Mutations in a minibinder against a pesticin C-terminal domain-containing protein

The starting design was a three-helix minibinder of 63 residues that lay with its third helix along the target, a pesticin C-terminal domain-containing protein. All structures and binding effects here were predicted by a model, and experiments might show something different.

Target sequence: MSNSGNINFSFIHELEGFSLTGYVPDPKHSRSGVTIGAGFDIGQCSIDELEKAFTPHLTMKLRPYTGLIKDKAERVLREKPLIITSDEAQQITSYAARRTLHRLTKEWAQSNAKTPFKDLPSPCATVITSLYFQYGSLSKRTPNFWRQVTTNDWRSALSNLRNFGDKYSSRRNKEADLLQSWLDVNHSQATRN

Starting binder sequence: KKLTYEDMKALAMELFEKSDNEDEVAKQLAEKVLAANGQEEGVPIAIYDAFEEQAKIVAKRRQ

Structure prediction before any mutation:
């Protein structure tokens, strides 16, 4: 397992929100399916993925919603509401974190990054992972941020988060605050020139 | 002056009032928002989101 000890998942979890009941986020404007837990989108999953990831009981519970997006997902959800237990939500959350981390570390290893992901300071790793949870592939979705973090340009990454320009400025600023706190300590300690 | 997300939605609706061509509206919205907000990382994402939200409203009106 890649070293995940430098990621503060509690920080990310607070930003993602949490639900034990299924919902379809913005079914008219996104390609989202039925979503549960901390933002796990079942509609983006195949039945084969669920069978590999979860117990047979949980797989059967999630199966009706696989591959469905938008209004069709919302209609199926109304006909068959999805409610999970805390233990089931934990299974889903653990899997989503492992999948995200696997994808992120693979993308990081394929980049020109000079610092291995496992060696990043916790605020840096946490902010990168938090955006990856929301947007997926950062090299594709947020290429300027990706370049900044893979080249250790943390001050530019901070400025980018503060003026990101998406509709999630509250979340971006919380991520920026975390990075700012780290930079303030390192700036104080580093400068003698 | 930077456009807020609400400004982008209002601009998209204004453009839809002038044209039935969704591709033309999308191009004009992107052009105006990029001119106002520069190359902030999330601006292309916000443009798409604002466009899609207003396009759905307009599609309902025209049914």
């Amino acid at each position: 397992m890649s070293n995940s000890g430098n990621i503060n998942f509690s920080f990310i979890h607070e930003l993602e929100g949490f639900s034990l009941t299924g919902y379809v986020p913005d079914p008219k404007h996104s390609r989202s399916g039925v979503t549960i837990g901390a933002g796990f989108d079942i509609g983006q999953c195949s039945i084969d993925e669920l069978e590999k990831a979860f117990t047979p009981h949980l797989t059967m519970k999630l199966r009706p919603y696989t591959g469905l997006i938008k209004d069709k997902a919302e209609r199926v959800l109304r006909e068959k509401p999805l409610i999970i237990t805390s233990d089931e939500a934990q299974q889903i959350t653990s899997y989503a974190a492992r999948r995200t981390l696997h994808r992120l570390t693979k993308e990081w290893a394929q980049s020109n990054a000079k610092t291995p992901f496992k060696d990043l300071p916790s605020p840096c790793a946490t902010v990168i992972t938090s955006l990856y949870f929301q947007y997926g592939s950062l090299s594709k979705r947020t290429p300027n941020f990706w370049r900044q973090v893979t080249t250790n340009d943390w001050r530019s990454a901070l400025s980018n988060l503060r003026n990101f320009g998406d509709k999630y400025s509250s979340r971006r600023n919380k991520e920026a605050d975390l990075l700012q706190s780290w930079l303030d300590v390192n700036h104080s300690q580093a400068t003698r020139n | 002056k930077k456009l807020t997300y609400e400004d982008m939605k209002a601009l998209a609706m204004e453009l839809f009032e002038k044209s039935d061509n969704e591709d033309e509206v999308a191009k004009q919205l992107a052009e105006k928002v990029l001119a106002a907000n520069g190359q902030e990382e999330g601006v292309p994402i916000a443009i798409y989101d604002a466009f899609e939200e207003q396009a759905k409203i307009v599609a309902k009106r025209r049914q």

At the head of helix 3, binder Glu41 lay among target Thr142, Asn144, Phe145, Asn160 and Phe164, hydrogen bonding to Asn160 and to the backbone of Asn144 and Phe145. Binder Glu41 and Gly42 also made main-chain hydrogen bonds with the backbone of target Phe164. A turn further on, binder Ile45 rested on target Tyr135, and the far end of the helix passed target Lys28 and His29. Each variant was built on, and compared with, the best design so far, called the parent.

The first variant combined p.Glu41Val, at that hydrogen-bonding glutamate, with p.Asp49Ala, at a helix 3 residue that grazed target Lys167. The pair was predicted to destabilize the complex. No reliable pose emerged, but valine has no side-chain atoms for hydrogen bonding, so loss of the Glu41 network was a plausible cause.

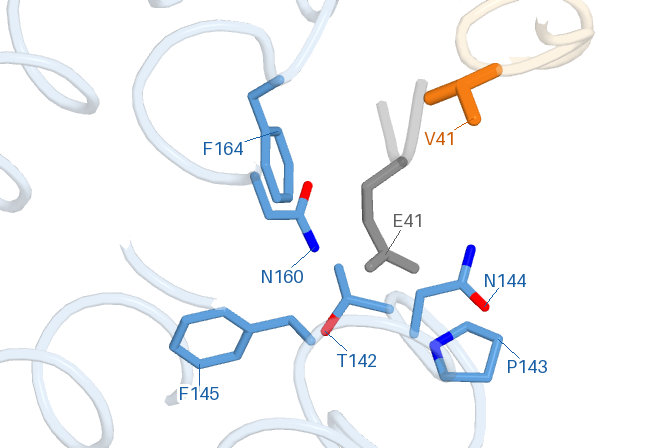
Binder p.Glu41Val on the parent's pose, with the old side chain gray, the new one orange and target residues, including Asn144, Phe145 and Asn160, blue. Here and below, any dashes link polar atoms that lie close in one sampled model; only those that persist from model to model count as bonds in the text.

Next, p.Tyr5Val removed a helix 1 ring that lay against target Lys167, and p.Glu52Lys reversed a helix 3 charge touching target His29. This variant was also predicted to destabilize the complex, and it could not be placed with confidence. Valine may have been too short to reach the target lysine, while a positive charge may have suited the basic stretch around target His29 poorly.

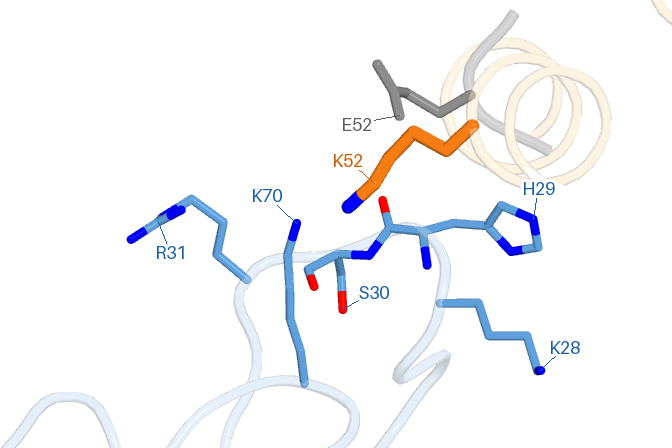
Binder p.Glu52Lys on the parent's pose, near target Lys28, His29, Arg31 and Lys70.

The mutation p.Glu40Pro changed the loop residue just before helix 3, which contacted target Asn163, and p.Lys56Glu changed a helix 3 residue resting on target His29. Together they were predicted to stabilize the complex greatly, and this variant became the parent. Binder Pro40 kept the contact with target Asn163, and binder Glu56 formed a salt bridge with target Lys70. The acid probably complemented that basic surface, and proline may have stiffened the approach to binder Glu41, though the two effects could not be separated.

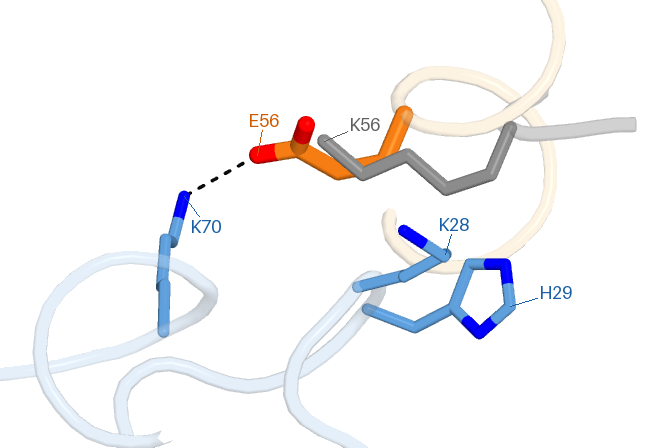
Binder p.Lys56Glu with target Lys28, His29 and Lys70.

In this parent, binder Lys2, in the N-terminal loop, hydrogen bonded to target Asn163. On helix 3, Glu53 paired with target Lys167, touched His29 and sat near the like-charged Asp26, while binder Lys60 paired with target Asp71. Introducing p.Lys2Asn, p.Glu53Gln and p.Lys60Glu was predicted to destabilize the complex. The binder shifted, and none of the new residues held a steady contact. Binder Pro44 gained packing against target Pro143, and binder Ile45 against target Thr142 and Phe164, apparently too little to repay the lost polar interactions.

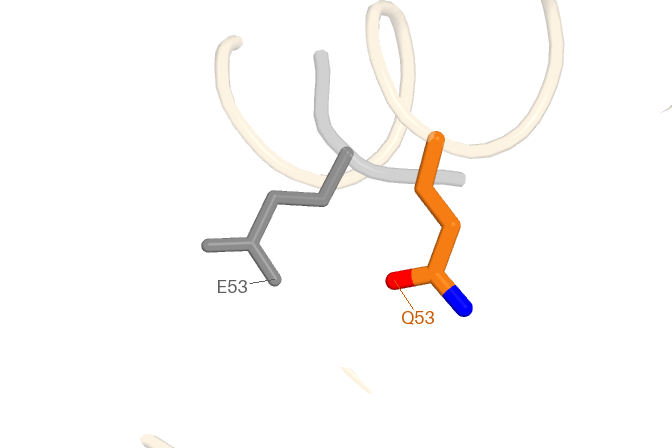
Binder p.Glu53Gln, with the parent laid onto the new pose and no target residue close enough to draw.

Another variant carried p.Lys2Tyr and p.Pro40Ala, both at residues contacting target Asn163, and p.Glu56Phe, at the partner of target Lys70. The prediction was a destabilized complex. Only glancing contacts remained at these sites: Tyr2 with target Gly165, Ala40 with target Asn163 and Phe164, and Phe56 with target Asp71. The bridge from binder Glu53 to target Lys167 also disappeared. The aromatic rings seemingly found no packing to replace the polar bonds.

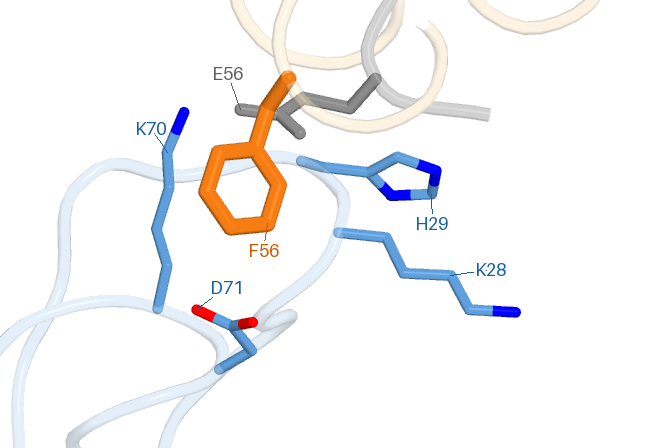
Binder p.Glu56Phe with target Lys28, His29, Lys70 and Asp71.

The mutations p.Asp23Glu in helix 2 and p.Ile47Ala in helix 3 altered residues with no steady hold on the target. They were predicted to destabilize the complex severely, leaving no dependable pose. Interface contacts did not explain this, although the isoleucine may have supported the binder's own fold.

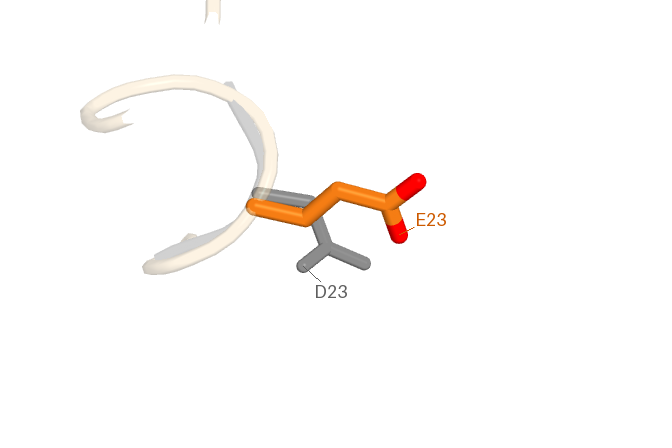
Binder p.Asp23Glu on the parent's pose, with no target residue close enough to draw.

The same p.Ile47Ala was then paired with p.Glu22Lys, at another helix 2 position lacking steady target contact. Again the predicted destabilization was large and the placement uncertain. The shared mutation suggested that binder Ile47 helped hold the helices together, but it was never tested alone.

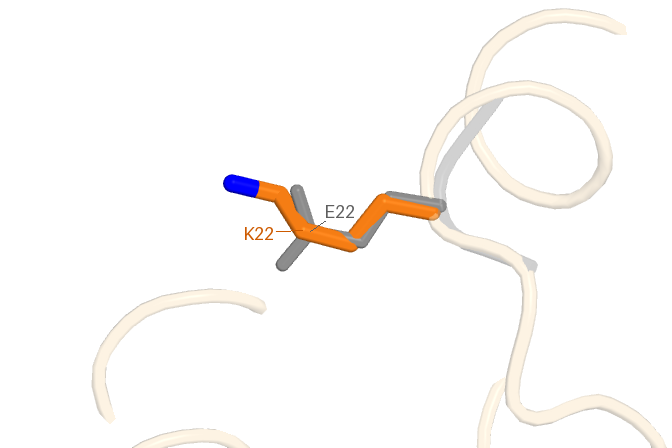
Binder p.Glu22Lys on the parent's pose, with no target residue within drawing range.

In helix 3, p.Ala46Val enlarged a small residue set against target Asp166, and p.Glu56Thr removed the acid paired with target Lys70. This combination was predicted to destabilize the complex strongly, and its pose was unresolved. Valine may have crowded a close contact, threonine cannot form a salt bridge, and both branch at the beta carbon, which helices tolerate poorly.

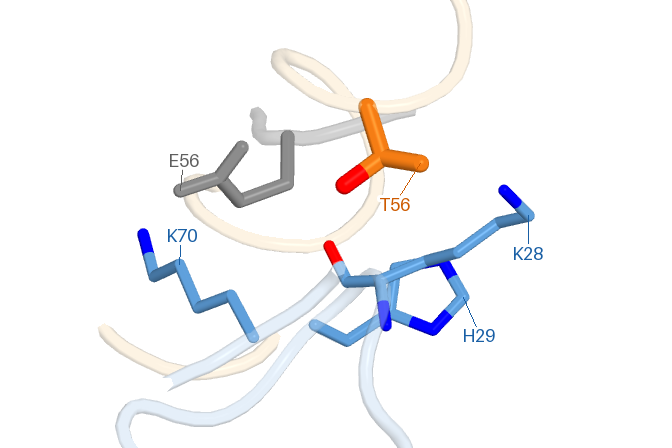
Binder p.Glu56Thr on the parent's pose, near target Lys28, His29 and Lys70.

One mutation in each helix followed: p.Asp7Glu, p.Leu34Lys and p.Ile57Glu. Of the old residues, only Ile57 steadily touched the target, at His29. The set was predicted to stabilize the complex greatly and was carried forward in the new parent. None of the new side chains made a steady target contact, but the binder shifted. Its Tyr5 gained packing against target Asp166, its Met8 met target Gly165, and its Asn37 backbone hydrogen bonded to target Asn163, while its Glu53 lost the bridge to target Lys167. Replacing two hydrophobic side chains with charged ones may have favored this seating indirectly, though no single mutation could be credited.

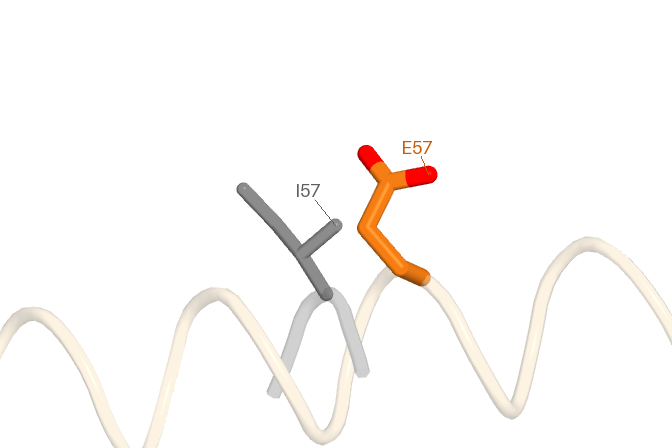
Binder p.Ile57Glu, with the previous binder laid onto the new pose and no target residue close enough to draw.

In the new seating, binder Glu6 in helix 1 touched target Lys167, binder Pro40 skimmed the target loop from Asn163 to Gly165, and binder Ile45 nestled among target Tyr135, Thr142 and Phe164. The mutations p.Glu6Val, p.Pro40Leu and p.Ile45Leu were predicted to destabilize the complex markedly. Val6 still touched target Lys167, and Leu40 pressed more fully on the loop. Leu45 kept target Tyr135 but left Thr142 and Phe164 for packing and a backbone hydrogen bond with target Arg141. Binder Tyr5, Tyr48 and Glu52 gained contacts with target Gly165, Lys140 and Arg141, respectively, while binder Lys2, Tyr5 and Met8 lost theirs with target Asn163, Asp166 and Gly165. The original fit was probably worth more than its replacements.

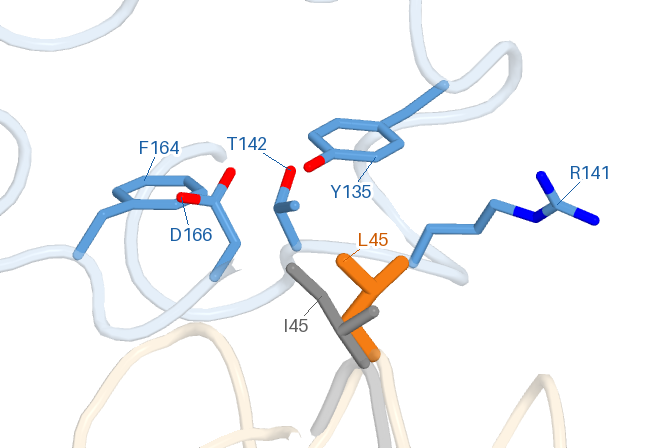
Binder p.Ile45Leu with target Tyr135, Arg141, Thr142 and Phe164.

The next variant joined p.Ala36Val, at a helix 2 site without steady target contact, to p.Pro44Leu and p.Tyr48Arg, at helix 3 residues lying on target Pro143 and Arg141, respectively. A large destabilization of the complex was predicted. Val36 stayed clear of the target and the other two kept their partners, but binder Arg48 now put a positive charge beside target Arg141. Repulsion was a likely contributor, possibly alongside loss of the proline.

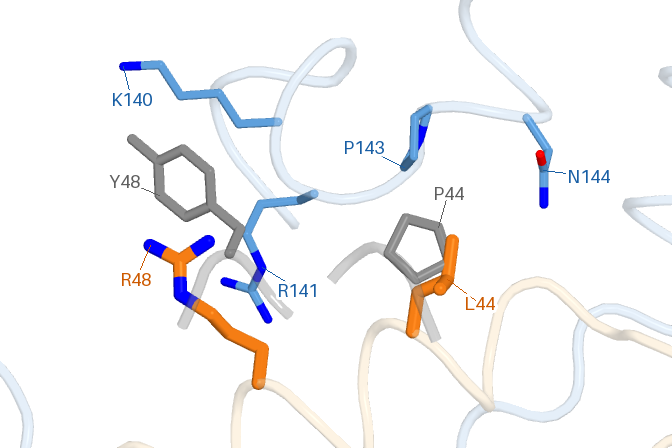
Binder p.Pro44Leu and p.Tyr48Arg with target Lys140, Arg141, Pro143 and Asn144.

Three packing residues then changed together: p.Tyr5Gln at the contact with target Asp166 and Lys167, p.Ile45Val at the target Tyr135 patch, and p.Tyr48Met against target Arg141. They were predicted to destabilize the complex heavily, and no trustworthy pose was found. Losing two rings and shortening the isoleucine presumably removed too much packing surface.

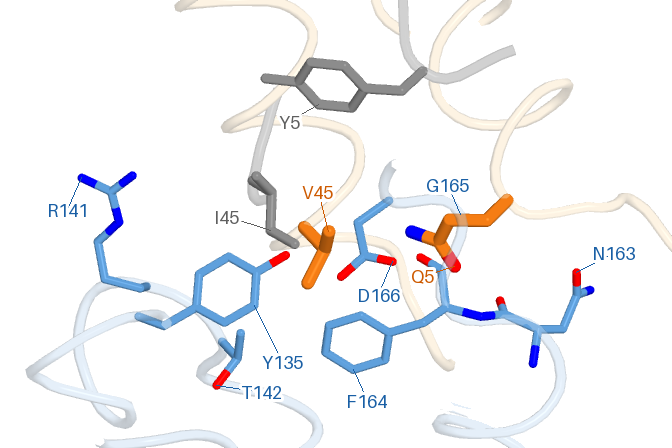
Binder p.Ile45Val and p.Tyr5Gln with target residues including Tyr135, Thr142, Phe164 and Asp166.

Binder Met8 in helix 1 lay on target Gly165, binder Gly42 bonded to the backbone of target Phe164, and binder Asp49 formed a salt bridge with target Arg141. With p.Met8Val, p.Gly42Tyr and p.Asp49Leu, the complex was predicted to be greatly destabilized. The binder adopted a different pose, in which Val8 and Tyr42 had no steady contact and Leu49 just brushed target Pro25. A bulky ring in place of glycine may have blocked the close backbone approach, and leucine could not pair with arginine.

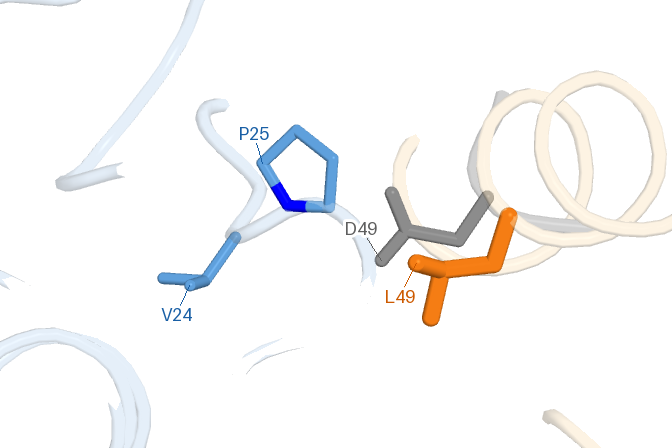
Binder p.Asp49Leu near target Val24 and Pro25, with the parent laid onto the new pose.

The mutations p.Glu6Asp and p.Glu56Asp each shortened an acid by one methylene. Glu6 had touched target Lys167, and Glu56 in this parent paired with target Arg31. The two were predicted to destabilize the complex sharply. Yet binder Asp6 formed a salt bridge with target Lys167, and binder Asp56 bridged to both target Arg31 and Lys70. Binder Glu41, however, lost its packing against target Phe145. The shorter acids may have pulled it slightly out of place, but the contacts did not readily explain so large an effect.

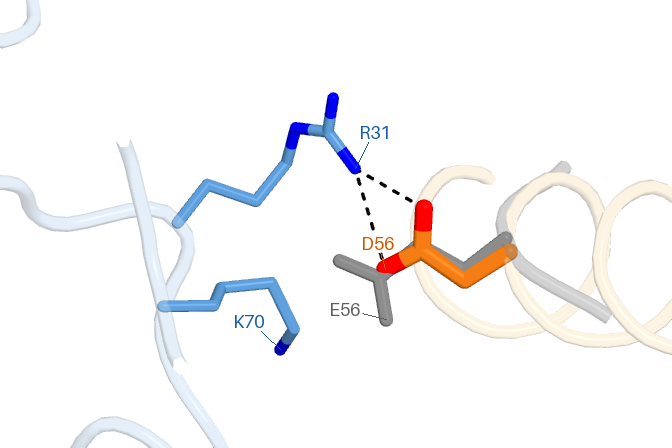
Binder p.Glu56Asp with target Arg31 and Lys70, with the parent laid onto the new pose.

Both binder prolines were replaced in the variant carrying p.Pro40Gly and p.Pro44Leu. The first had lightly touched the target loop around Phe164, and the second had rested on target Pro143. This was predicted to destabilize the complex severely, with no well-defined pose. The prolines may have kept the start of helix 3 in shape for its hydrogen bonds, something flexible glycine would do poorly.

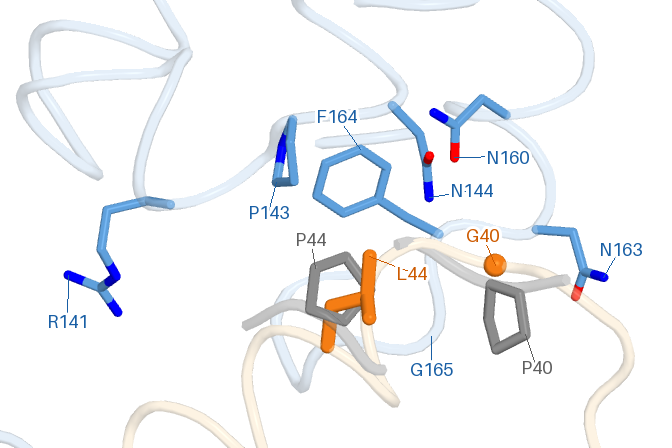
Binder p.Pro44Leu and p.Pro40Gly with target residues including Pro143, Asn163, Phe164 and Gly165.

The adjacent mutations p.Pro44Asp and p.Ile45Val altered the residues covering target Pro143, Tyr135, Thr142 and Phe164. A strongly destabilized complex was predicted, and the binder could not be reliably positioned. A charge and a shorter side chain probably matched this largely nonpolar patch badly.

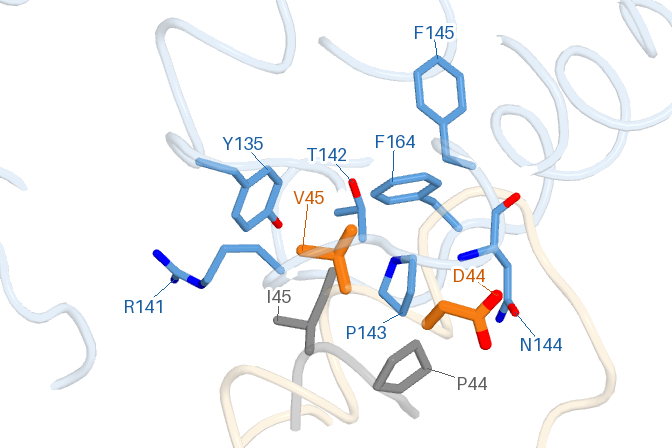
Binder p.Ile45Val and p.Pro44Asp on the parent's pose, near target Tyr135, Thr142, Pro143 and Phe164.

In another variant, p.Tyr5Phe took the hydroxyl from the ring on target Asp166 and Lys167, p.Glu41Ile replaced the acid bonded to target Asn144, Phe145 and Asn160, and p.Glu56Arg reversed the charge facing target Arg31. These were predicted to destabilize the complex greatly. With no credible pose to inspect, lost hydrogen bonds and repulsion between arginines were reasonable guesses, and the hydroxyl's role remained unknown.

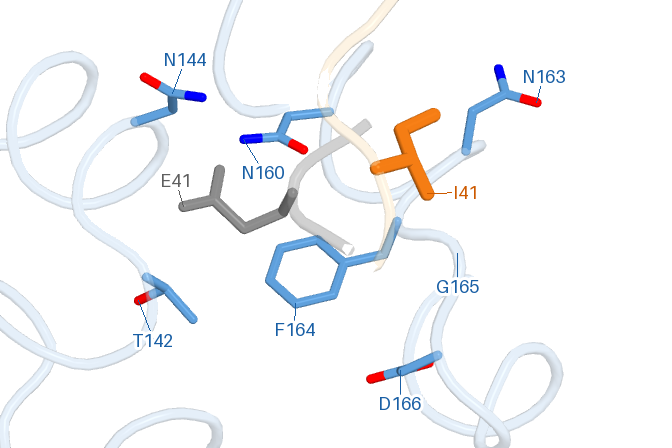
Binder p.Glu41Ile with target residues including Thr142, Asn144, Asn160 and Phe164.

The pair p.Tyr5Leu and p.Glu56Asn replaced the ring against target Asp166 and Lys167 and neutralized the partner of target Arg31. It too was predicted to destabilize the complex by a wide margin, and the pose was uncertain. Leucine lacks a flat face and asparagine lacks a charge, so either loss could have contributed.

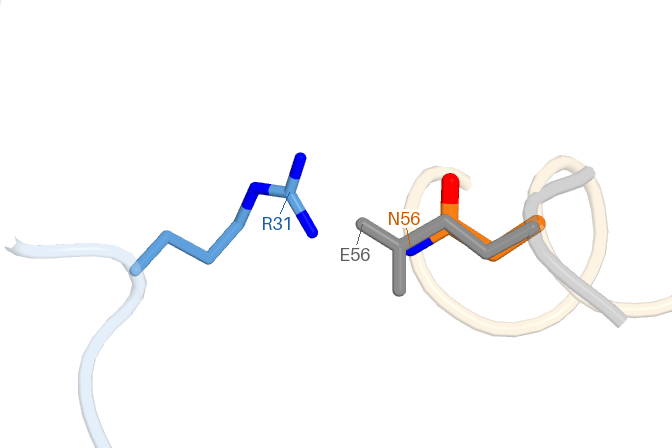
Binder p.Glu56Asn on the parent's pose, near target Arg31.

The best design overall carried p.Asp7Glu, p.Leu34Lys, p.Glu40Pro, p.Lys56Glu and p.Ile57Glu. These mutations were predicted to stabilize the complex greatly relative to the start, and the interface was modelled with confidence.

Final binder sequence: KKLTYEEMKALAMELFEKSDNEDEVAKQLAEKVKAANGQPEGVPIAIYDAFEEQAEEVAKRRQ

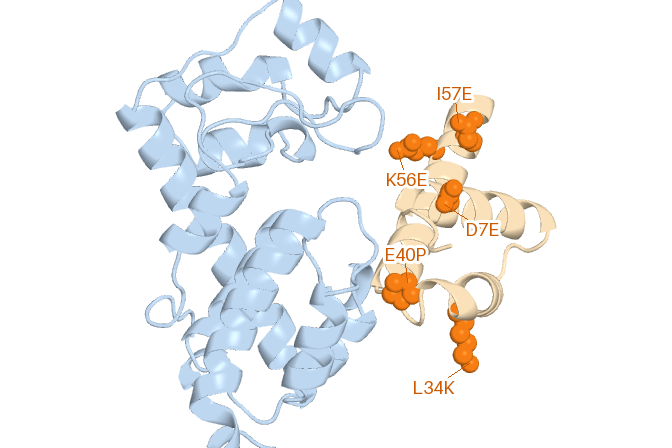
The whole final complex, with the target pale blue, the binder pale orange and the side chains that differ from the start as orange spheres.

Against this target, the predictions favored a binder anchored by the start of helix 3. That meant a rigid proline at binder position 40, a glutamate at 41 to hydrogen bond with target Asn160 and the backbone of Asn144 and Phe145, and a glycine at 42 close to target Phe164. Binder Pro44 and Ile45 supplied nonpolar cover for target Pro143, Tyr135, Thr142 and Phe164. The target's arginines were best met by a ring and acids, with binder Tyr48 and Asp49 at target Arg141 and binder Glu56 at target Arg31. Binder Lys2, Tyr5, Glu6, Met8 and the Asn37 backbone held the target loop from Asn163 to Lys167, and the favored design had charged residues at binder positions 34 and 57, outside the steady contacts.

Because every variant combined mutations, these preferences were inferences. The predictions disfavored variants with a hydrophobic residue at binder position 41, added bulk at 42 or 46, a positive charge at 48 or 56, alanine at 47, or a replacement for Tyr5, Ile45 or either proline. Additional contacts, even salt bridges, brought no predicted benefit when the fit of binder Glu41 or the hold on the target's Asn163 to Lys167 loop was disturbed.